Target, a TNase-like domain-containing protein from Betaproteobacteria: MRVRLAQIDAPEKRQAFGTRSRQALSALVFRQSVTVADAGRDRYGRVLGTVYVSGVNVNAEMVRQGMAWVYRQYATDRSLFALEDEARASRRGLWADPSPVPPWQFRRQ
Starting antibody, heavy chain variable domain then light chain variable domain: VH: EVKLVESGGGLVKPGGSLKLSCAASGFPLSSRWMSWVRQSPEKRLEWVAEVKAVSGKKYYPDTVTGRFTISRDNAKNILYLEMSSLRSEDTAMYYCTRVELLPGYALGEDYWGQGTLVTVSA VL: DILLTQSPASLSASVGETVTITCRASENIINNVAWYQQKQGKSPQLLVYNANRLIEGVPSRFSGSGSDTQFSLKINTLQPEDFGTYYCQHDKSYPPTFGGGTKLEIK

In silico complex, binder last:
Amino acid sequence: MRVRLAQIDAPEKRQAFGTRSRQALSALVFRQSVTVADAGRDRYGRVLGTVYVSGVNVNAEMVRQGMAWVYRQYATDRSLFALEDEARASRRGLWADPSPVPPWQFRRQ
Amino acid sequence: EVKLVESGGGLVKPGGSLKLSCAASGFPLSSRWMSWVRQSPEKRLEWVAEVKAVSGKKYYPDTVTGRFTISRDNAKNILYLEMSSLRSEDTAMYYCTRVELLPGYALGEDYWGQGTLVTVSA
Amino acid sequence: DILLTQSPASLSASVGETVTITCRASENIINNVAWYQQKQGKSPQLLVYNANRLIEGVPSRFSGSGSDTQFSLKINTLQPEDFGTYYCQHDKSYPPTFGGGTKLEIK
């Protein structure tokens, strides 16, 4: 099943922190029952939503850990912006890099 | 200890301007999202401004956009609300608030000042 | 904007009674609801976040519940200090908005 996490953008597989981001997502959802809230579809037919595991917002947790960017063009959830600010200030995950490249910019290279 | 103290309220005529101040102590203003929330005479609460910690980006509801400006002086640890083109419906108690990121990714106004009263009357 | 509709607008109750205040959202906000208490002459205080989590120090006679669009604040065994006005607020998206308030008065 292909589910895209709404409002956030994780590093690409070949990008810095790409493997760590995928490992962090796996640690949250592997062998768990997930619930998808606010589900829709993107232009490629993937399910787009907010993923929950046992009441934990996985989209938010990825941002809190510094394993994904908030997709500022589309994001509306206030908590995501606050979590990104905290992760940046704490230099968590990808924010340990002083000049990280956003995944949308990396994709244009 | 965290403390927020508002000042600068008063009586002003429609079309007038005021600048509110909020002196913060116990934390650096630059480390937190800060907001202004007003309470009308009818006791309705309305969020009217926010400034983010790191980016400094500012947000306003449509009711005050273009008339209100939130700002801060990080060296003095003072938050401001500049209000212009004031209308009678802007009459309210204005509270300075700190936005806290709580467990479970909730946002809440965890500290409120005592408020400063703004009265807009002919 | 997300509209929060509180009911009742006012409520009279005696010390020792149990009351329930409701908050309905105009769209799904999952669990992004906070409850504030405002005592006469004071600023609001945060009581509950994420619909059902109590701020540290809030008495256990307070409880929040609900999800999606329907939320409640329950106060068991009312105490004299519980009278005042209660507001729900969502923190889902901009602008964060408040309900119209529920004034809880002593009977």
């Amino acid at each position: 099943m292909r589910v895209r996490l709404a409002q956030i953008d994780a590093p690409e597989k070949r990008q810095a922190f790409g493997t760590r981001s995928r490992q962090a997502l796996s640690a949250l959802v592997f062998r768990q029952s997930v619930t998808v809230a606010d589900a829709g579809r993107d232009r490629y037919g993937r399910v787009l939503g907010t993923v929950y595991v046992s009441g934990v917002n996985v989209n938010a947790e990825m941002v809190r850990q510094g394993m994904a960017w908030v997709y500022r063009q589309y994001a509306t959830d206030r908590s995501l912006f606050a979590l990104e600010d905290e992760a940046r200030a704490s230099r968590r995950g990808l924010w340990a890099d002083p000049s990280p490249v956003p995944p949308w910019q990396f994709r244009r290279q | 200890e965290v403390k927020l103290v508002e000042s600068g309220g008063g009586l002003v005529k429609p079309g007038g301007s005021l600048k509110l101040s909020c002196a913060a102590s116990g934390f650096p203003l630059s480390s937190r999202w800060m907001s202004w929330v007003r309470q009308s005479p009818e006791k309705r609460l309305e969020w009217v401004a926010e400034v983010k910690a790191v980016s400094g980006k500012k947000y306003y509801p449509d009711t005050v956009t273009g008339r209100f400006t939130i700002s801060r002086d990080n060296a003095k640890n003072i938050l401001y609300l500049e209000m212009s083109s004031l209308r009678s419906e802007d009459t309210a108690m204005y509270y300075c608030t700190r936005v806290e990121l709580l467990p479970g990714y909730a946002l809440g106004e965890d500290y409120w000042g005592q408020g400063t009263l703004v009265t807009v009357s002919a | 904007d997300i509209l929060l509709t509180q009911s009742p607008a006012s409520l009279s109750a005696s010390v020792g009674e149990t009351v329930t205040i409701t908050c309905r959202a105009s769209e799904n906000i999952i669990n992004n609801v906070a409850w504030y208490q405002q005592k006469q002459g004071k600023s609001p205080q945060l009581l509950v976040y994420n619909a059902n989590r109590l701020i540290e120090g809030v008495p256990s006679r307070f409880s929040g519940s609900g999800s999606d669009t329907q939320f409640s604040l329950k106060i068991n065994t009312l105490q004299p200090e519980d009278f005042g006005t209660y507001y729900c607020q969502h923190d889902k998206s901009y602008p964060p908005t408040f309900g119209g308030g529920t004034k809880l008065e002593i009977k």

Residues are numbered sequentially along each chain. Proteins of the TNase family are best known for cutting nucleic acids. Every structure and every binding effect described here was computed, and nothing was measured in the laboratory.

The antibody was modelled against a largely helical face of the target, with A60, E61, R64, R78, F81, A82, L83, D85 and R88 on helices and D38, N57, R72 and T76 on nearby loops. Greasy patches sat among many charges. On the heavy chain, W33 lay against target F81 and A82 and hydrogen-bonded to D85, E50 formed a salt bridge with R78, and V54 rested on D85. In CDR-H3, L101 covered A82 and L83, Y105 spanned N57, A60, E61 and L83, and L107 sat on R78 and S79. The light chain touched the edge: I30 met Y52, K92 paired with D38, S93 met T76, and Y94 and P96 both lay on R78.

## Trial 1: heavy Y105R + light D91E

The first trial joined heavy Y105R, in CDR-H3, to light D91E, in CDR-L3. The pair was predicted to diminish binding, so the starting antibody remained the best design so far. Heavy Y105 had been a broad aromatic contact that also hydrogen-bonded to target E61, while light D91 only grazed R78. With both mutations, the model found no trustworthy placement, so there were no new contacts to read. Arginine could in principle pair with E61, but it lacks tyrosine's aromatic ring, which may have mattered on this partly greasy surface. The two mutations were not separated.

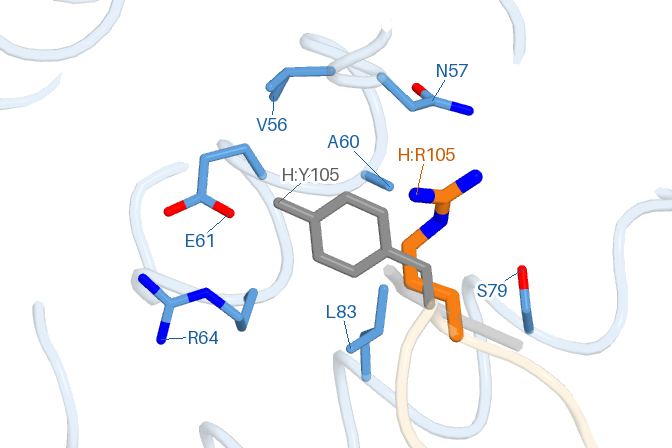
Heavy Y105R near target residues A60, E61, R64 and L83, with the old side chain in gray, the new one in orange and the target's residues in blue. Dashes in these pictures mark polar contacts in a single prediction; the discussion ignores those that don't recur across predictions.

## Trial 2: heavy L107F + light P96G

Here heavy L107F, in CDR-H3, was combined with light P96G, in CDR-L3. The double mutant underperformed the best design so far in silico by a large margin and was set aside. Before the change, heavy L107 rested on target R78 and S79, and light P96 touched R78 from the other chain. Afterwards the predicted complex had no reliable pose. Phenylalanine is bulkier than leucine, and glycine has no side chain to offer R78, so either change could have hurt; the trial cannot say which did.

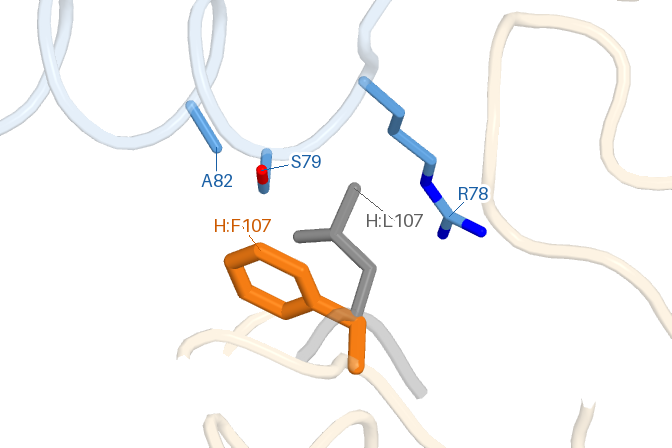
Heavy L107F beside target residues R78, S79 and A82.

## Trial 3: heavy S55E + light S93T

Trial 3 paired heavy S55E, in CDR-H2, with light S93T, in CDR-L3. It was predicted to boost binding and became the best design so far. Heavy S55 had made no lasting contact with the target, whereas E55 formed a salt bridge with R88. Light residue 93 lay against T76 both before and after. The likeliest reason for the gain is the new pairing of opposite charges, although the threonine was not tested alone.

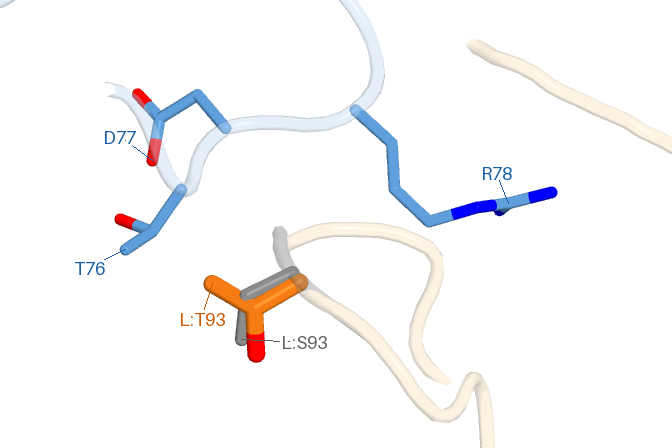
Light S93T near target residues T76, D77 and R78.

## Trial 4: heavy K52L + heavy L107Y

Two heavy-chain mutations came next: K52L in CDR-H2 and L107Y in CDR-H3. Together they were predicted to diminish binding severely, and the trial 3 design stayed in place. K52 had made only slight contact with target F81 and D85, while L107 sat on R78 and S79. No dependable pose emerged for the variant. Losing a positive charge near D85 may have contributed, as may placing a larger, more polar side chain where leucine had fitted.

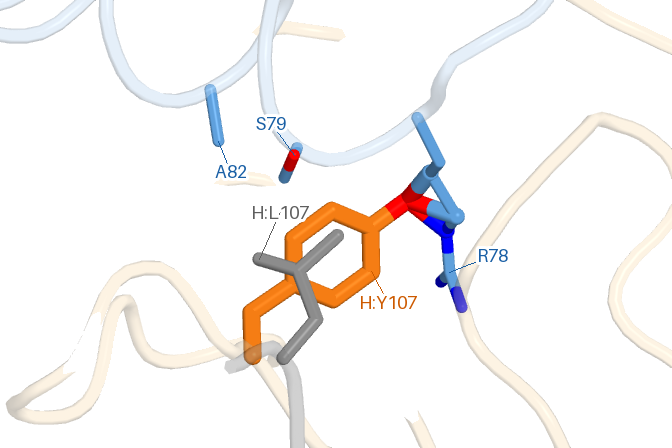
Heavy L107Y beside target residues R78, S79 and A82.

## Trial 5: heavy A106G + light T93S

This trial combined heavy A106G, in CDR-H3, with light T93S, which restored the starting residue in CDR-L3. Predicted binding was essentially unchanged, and the best design so far was kept. Heavy residue 106 had no steady contact with the target in either form, and light residue 93 still met T76. Nearby, heavy Y105 gained contact with R64 and lost it with N57. Serine and threonine are both small and polar, which probably explains why either could serve at position 93. That hints that S55E did more of the work in trial 3, but A106G clouds the comparison.

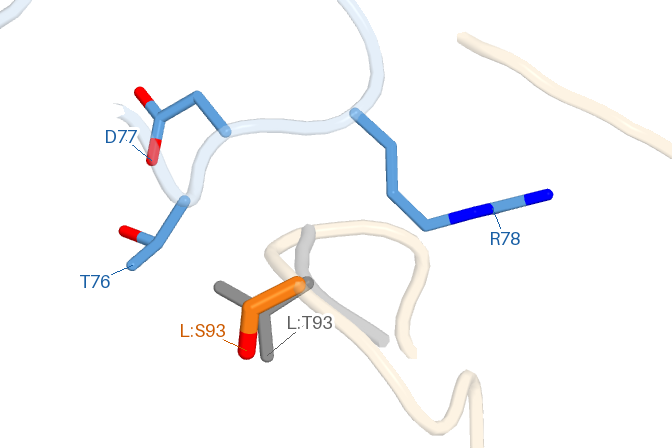
Light T93S near target residues T76, D77 and R78.

## Trial 6: heavy V54R + light P96E

Heavy V54R, in CDR-H2, was tried with light P96E, in CDR-L3. In silico the pair came out level with the best design so far, which was not replaced. Both positions took on new charge pairings: R54 bridged to target D85 and also touched A89, and E96 bridged to R78. Against that, heavy W33 lost its hydrogen bond to D85. The new contacts may simply have been offset by that loss.

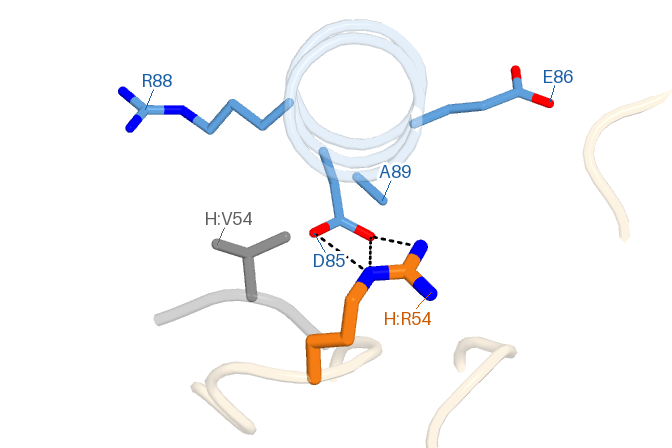
Heavy V54R near target residues D85, E86, R88 and A89.

## Trial 7: heavy L107P + light K92Y

Next came heavy L107P, in CDR-H3, with light K92Y, in CDR-L3. This variant underperformed in silico by a wide margin, leaving the trial 3 design as the best so far. L107 had covered R78 and S79. Light K92 had formed a salt bridge with target D77, and its backbone had hydrogen-bonded to the backbone of R78. The mutant gave no settled pose. Tyrosine carries no positive charge for D77, and proline is a smaller, more rigid residue than leucine, so both changes are plausible culprits.

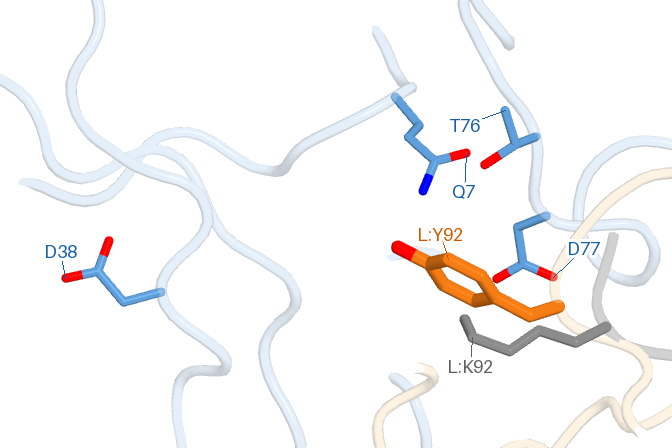
Light K92Y near target residues Q7, D38, T76 and D77.

## Trial 8: heavy V54T + light Y94K

Trial 8 put heavy V54T, in CDR-H2, together with light Y94K, in CDR-L3. Binding was predicted to diminish, and the mutations were not carried forward. V54 had rested firmly on D85; T54 made only fleeting contact with D85, R88 and A89. K94 still lay on R78 and added a backbone hydrogen bond to the backbone of T76, but light K92 lost both its salt bridge with D77 and its backbone bond to R78. Heavy W33 gained contacts with R78 and D85 without rescuing the prediction. One likely problem was the placing of lysine against R78, since both are positively charged.

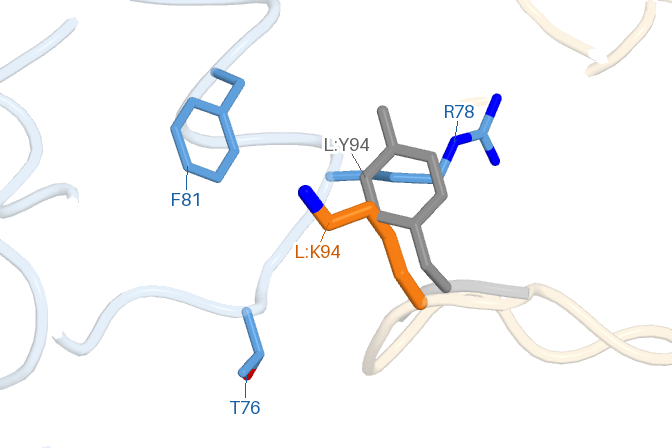
Light Y94K near target residues T76, R78 and F81.

## Trial 9: heavy K57E + heavy E109F

Both mutations were again on the heavy chain: K57E in CDR-H2 and E109F in CDR-H3. The pair outperformed the earlier design in silico and became the best design so far. K57 had made no steady contact, but E57 formed a salt bridge with target R72. Residue 109 stayed clear of the target in both forms, so its contribution cannot be read from contacts. Y105 also reached R64, and L107 reached A82. Swapping a positive charge for a negative one near R72 is the most visible reason for the gain.

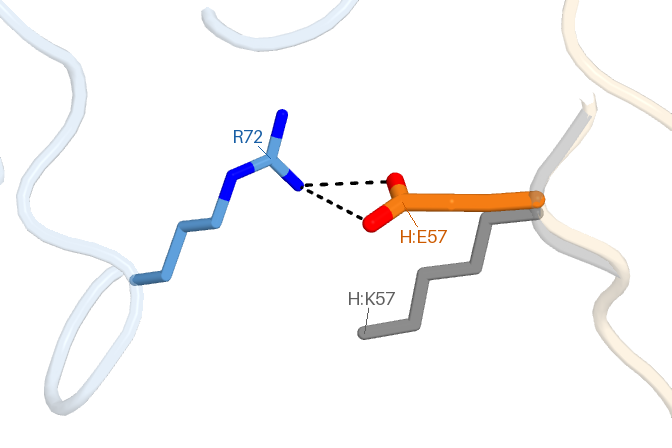
Heavy K57E facing target residue R72.

## Trial 10: heavy K52R + heavy V99D

Heavy K52R, in CDR-H2, was joined to heavy V99D, in CDR-H3. The prediction barely moved, so the trial 9 design was retained. R52 behaved much like K52, lying on target F81 with its positive charge close to that of R72. V99 had only brushed R78, whereas D99 formed a salt bridge with it. Perhaps this added little because R78 already had an acidic partner in heavy E50.

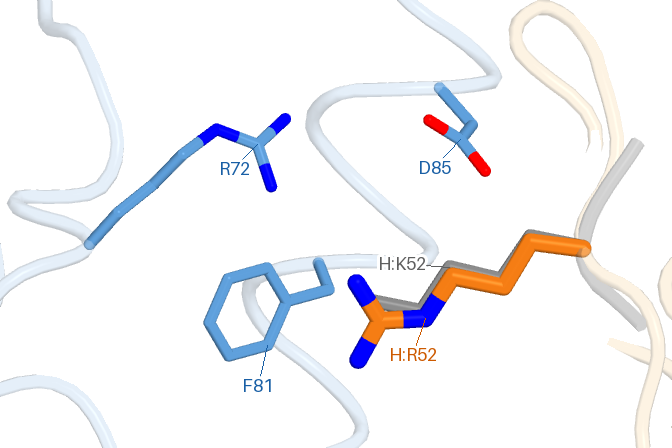
Heavy K52R near target residues R72, F81 and D85.

## Trial 11: heavy V54H + heavy V99W

This trial brought together heavy V54H, in CDR-H2, and heavy V99W, in CDR-H3. It underperformed the best design so far in silico and was dropped. H54 shifted contact from D85 to A89, while W99 touched R78 no more firmly than valine had. Around them, E55 lost its salt bridge with R88, light K92 lost its pairing with D38, and K52 left F81. The loss of those charge pairs probably outweighed a new contact between W33 and R78.

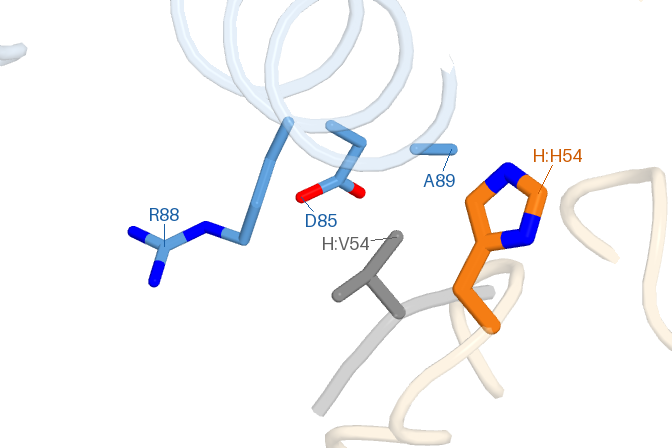
Heavy V54H near target residues D85, R88 and A89.

## Trial 12: heavy Y105R + light P96F

Heavy Y105R returned, this time on the trial 9 design and beside light P96F, in CDR-L3. The pair was predicted to diminish binding greatly, and the best design so far stood. Y105 had been in contact with target A60, R64 and L83 and hydrogen-bonded to E61; P96 had rested on R78. No convincing pose was found for the mutant. Arginine would bring a positive charge close to R64, a plausible source of repulsion, but P96F may share the blame.

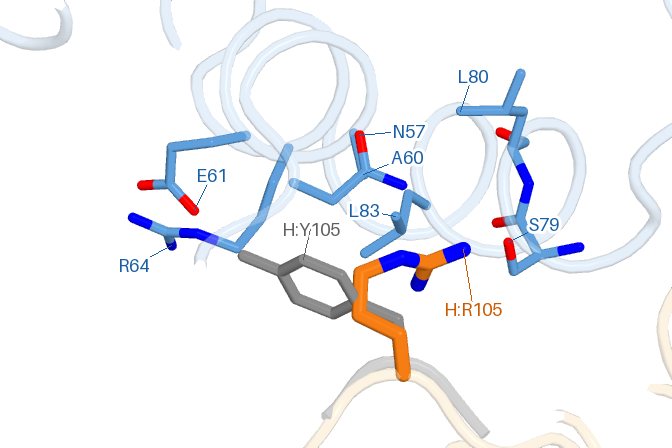
Heavy Y105R laid onto the earlier design's pose, near target residues A60, E61, R64 and L83.

## Trial 13: heavy Y105S + light P96Y

The same two positions changed again, to heavy Y105S and light P96Y. Once more the variant fell far behind in silico, and the trial 9 design held its place. The contacts at stake were those of trial 12, and again the model settled on no clear pose. Serine is too small to replace tyrosine's broad contact, which may explain part of the drop; the effect of P96Y was not isolated.

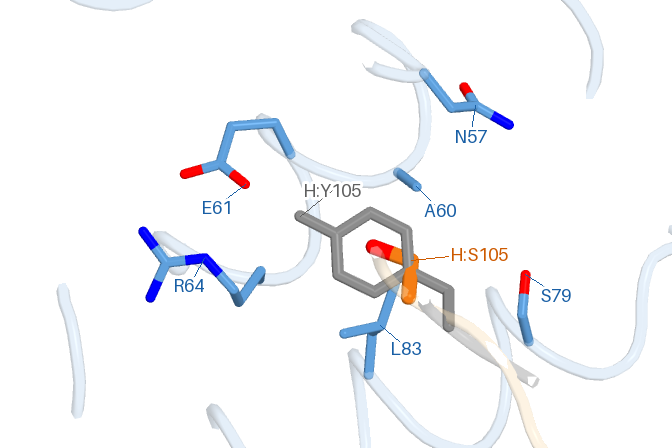
Heavy Y105S near target residues A60, E61, R64 and L83.

## Trial 14: heavy K52R + light Y94N

Heavy K52R reappeared, now with light Y94N, in CDR-L3. This combination was predicted to boost binding and became the best design so far. Light Y94 had lain against R78; N94 hydrogen-bonded to it instead. R52 no longer touched F81 and sat near R78, a like charge. W33 gained contact with R78 and Y105 with E61, although K92 lost its salt bridge with D38. Asparagine's small polar side chain probably suited R78, and K52R had brought no clear gain in trial 10, but neither mutation was tested alone here.

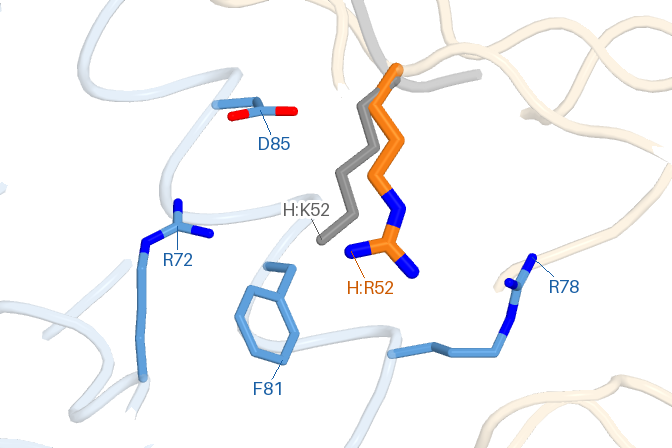
Heavy K52R near target residues R72, R78, F81 and D85.

## Trial 15: heavy A53D + light D91Q

Heavy A53D, in CDR-H2, was paired with light D91Q, in CDR-L3. Predicted binding was about equal to that of the best design so far, which was kept. D53 still lay on target D85, but now with two negative charges close together. Q91 hydrogen-bonded to R78 where D91 had only skimmed it. The gain at 91 may have been cancelled by the repulsion at 53 and by the loss of the salt bridge between K92 and D77.

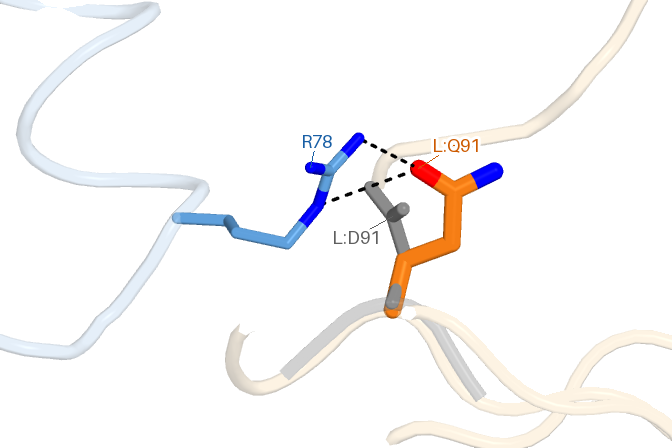
Light D91Q near target residue R78.

## The final design

The overall best was the trial 14 design, carrying heavy K52R + S55E + K57E + E109F and light S93T + Y94N. It outperformed the starting antibody in silico by a large margin, with a confidently predicted interface.

Final antibody, heavy chain then light chain: VH: EVKLVESGGGLVKPGGSLKLSCAASGFPLSSRWMSWVRQSPEKRLEWVAEVRAVEGEKYYPDTVTGRFTISRDNAKNILYLEMSSLRSEDTAMYYCTRVELLPGYALGFDYWGQGTLVTVSA VL: DILLTQSPASLSASVGETVTITCRASENIINNVAWYQQKQGKSPQLLVYNANRLIEGVPSRFSGSGSDTQFSLKINTLQPEDFGTYYCQHDKTNPPTFGGGTKLEIK

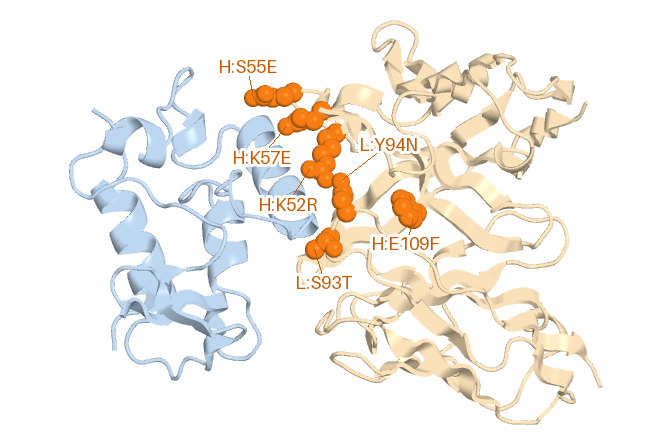
The whole final complex, with the target in pale blue, the binder in pale orange and the side chains that differ from the start as orange spheres.

## What this target wants from a binder

The predictions favored a greasy, aromatic core ringed by matched charges. In the heavy chain, position 105 favored tyrosine: arginine, tried twice, and serine all fell behind, though always with a light-chain partner mutation. Position 107 favored leucine, since phenylalanine, tyrosine and proline each appeared in variants that did far worse. W33 and L101, never mutated, supplied further contact with F81, A82 and L83.

Around that core, the target's arginines favored acidic partners: E55 for R88, E57 for R72 and the untested E50 for R78. Further acids near R78, at heavy 99 or light 96, brought no overall gain. At heavy 54, valine or arginine kept firm contact with D85, while variants with threonine or histidine lost it and ranked lower.

On the light chain, position 92 favored lysine, which could pair with D38 or D77. Position 93 accepted serine or threonine, and position 94 seemed to prefer a small polar residue to another positive charge. Proline at 96 was the safest choice, because glycine, phenylalanine and tyrosine all appeared in failing pairs, although glutamate was tolerated. Above all, the predictions advise against disturbing Y105 or L107, and against placing like charges together without a compensating contact.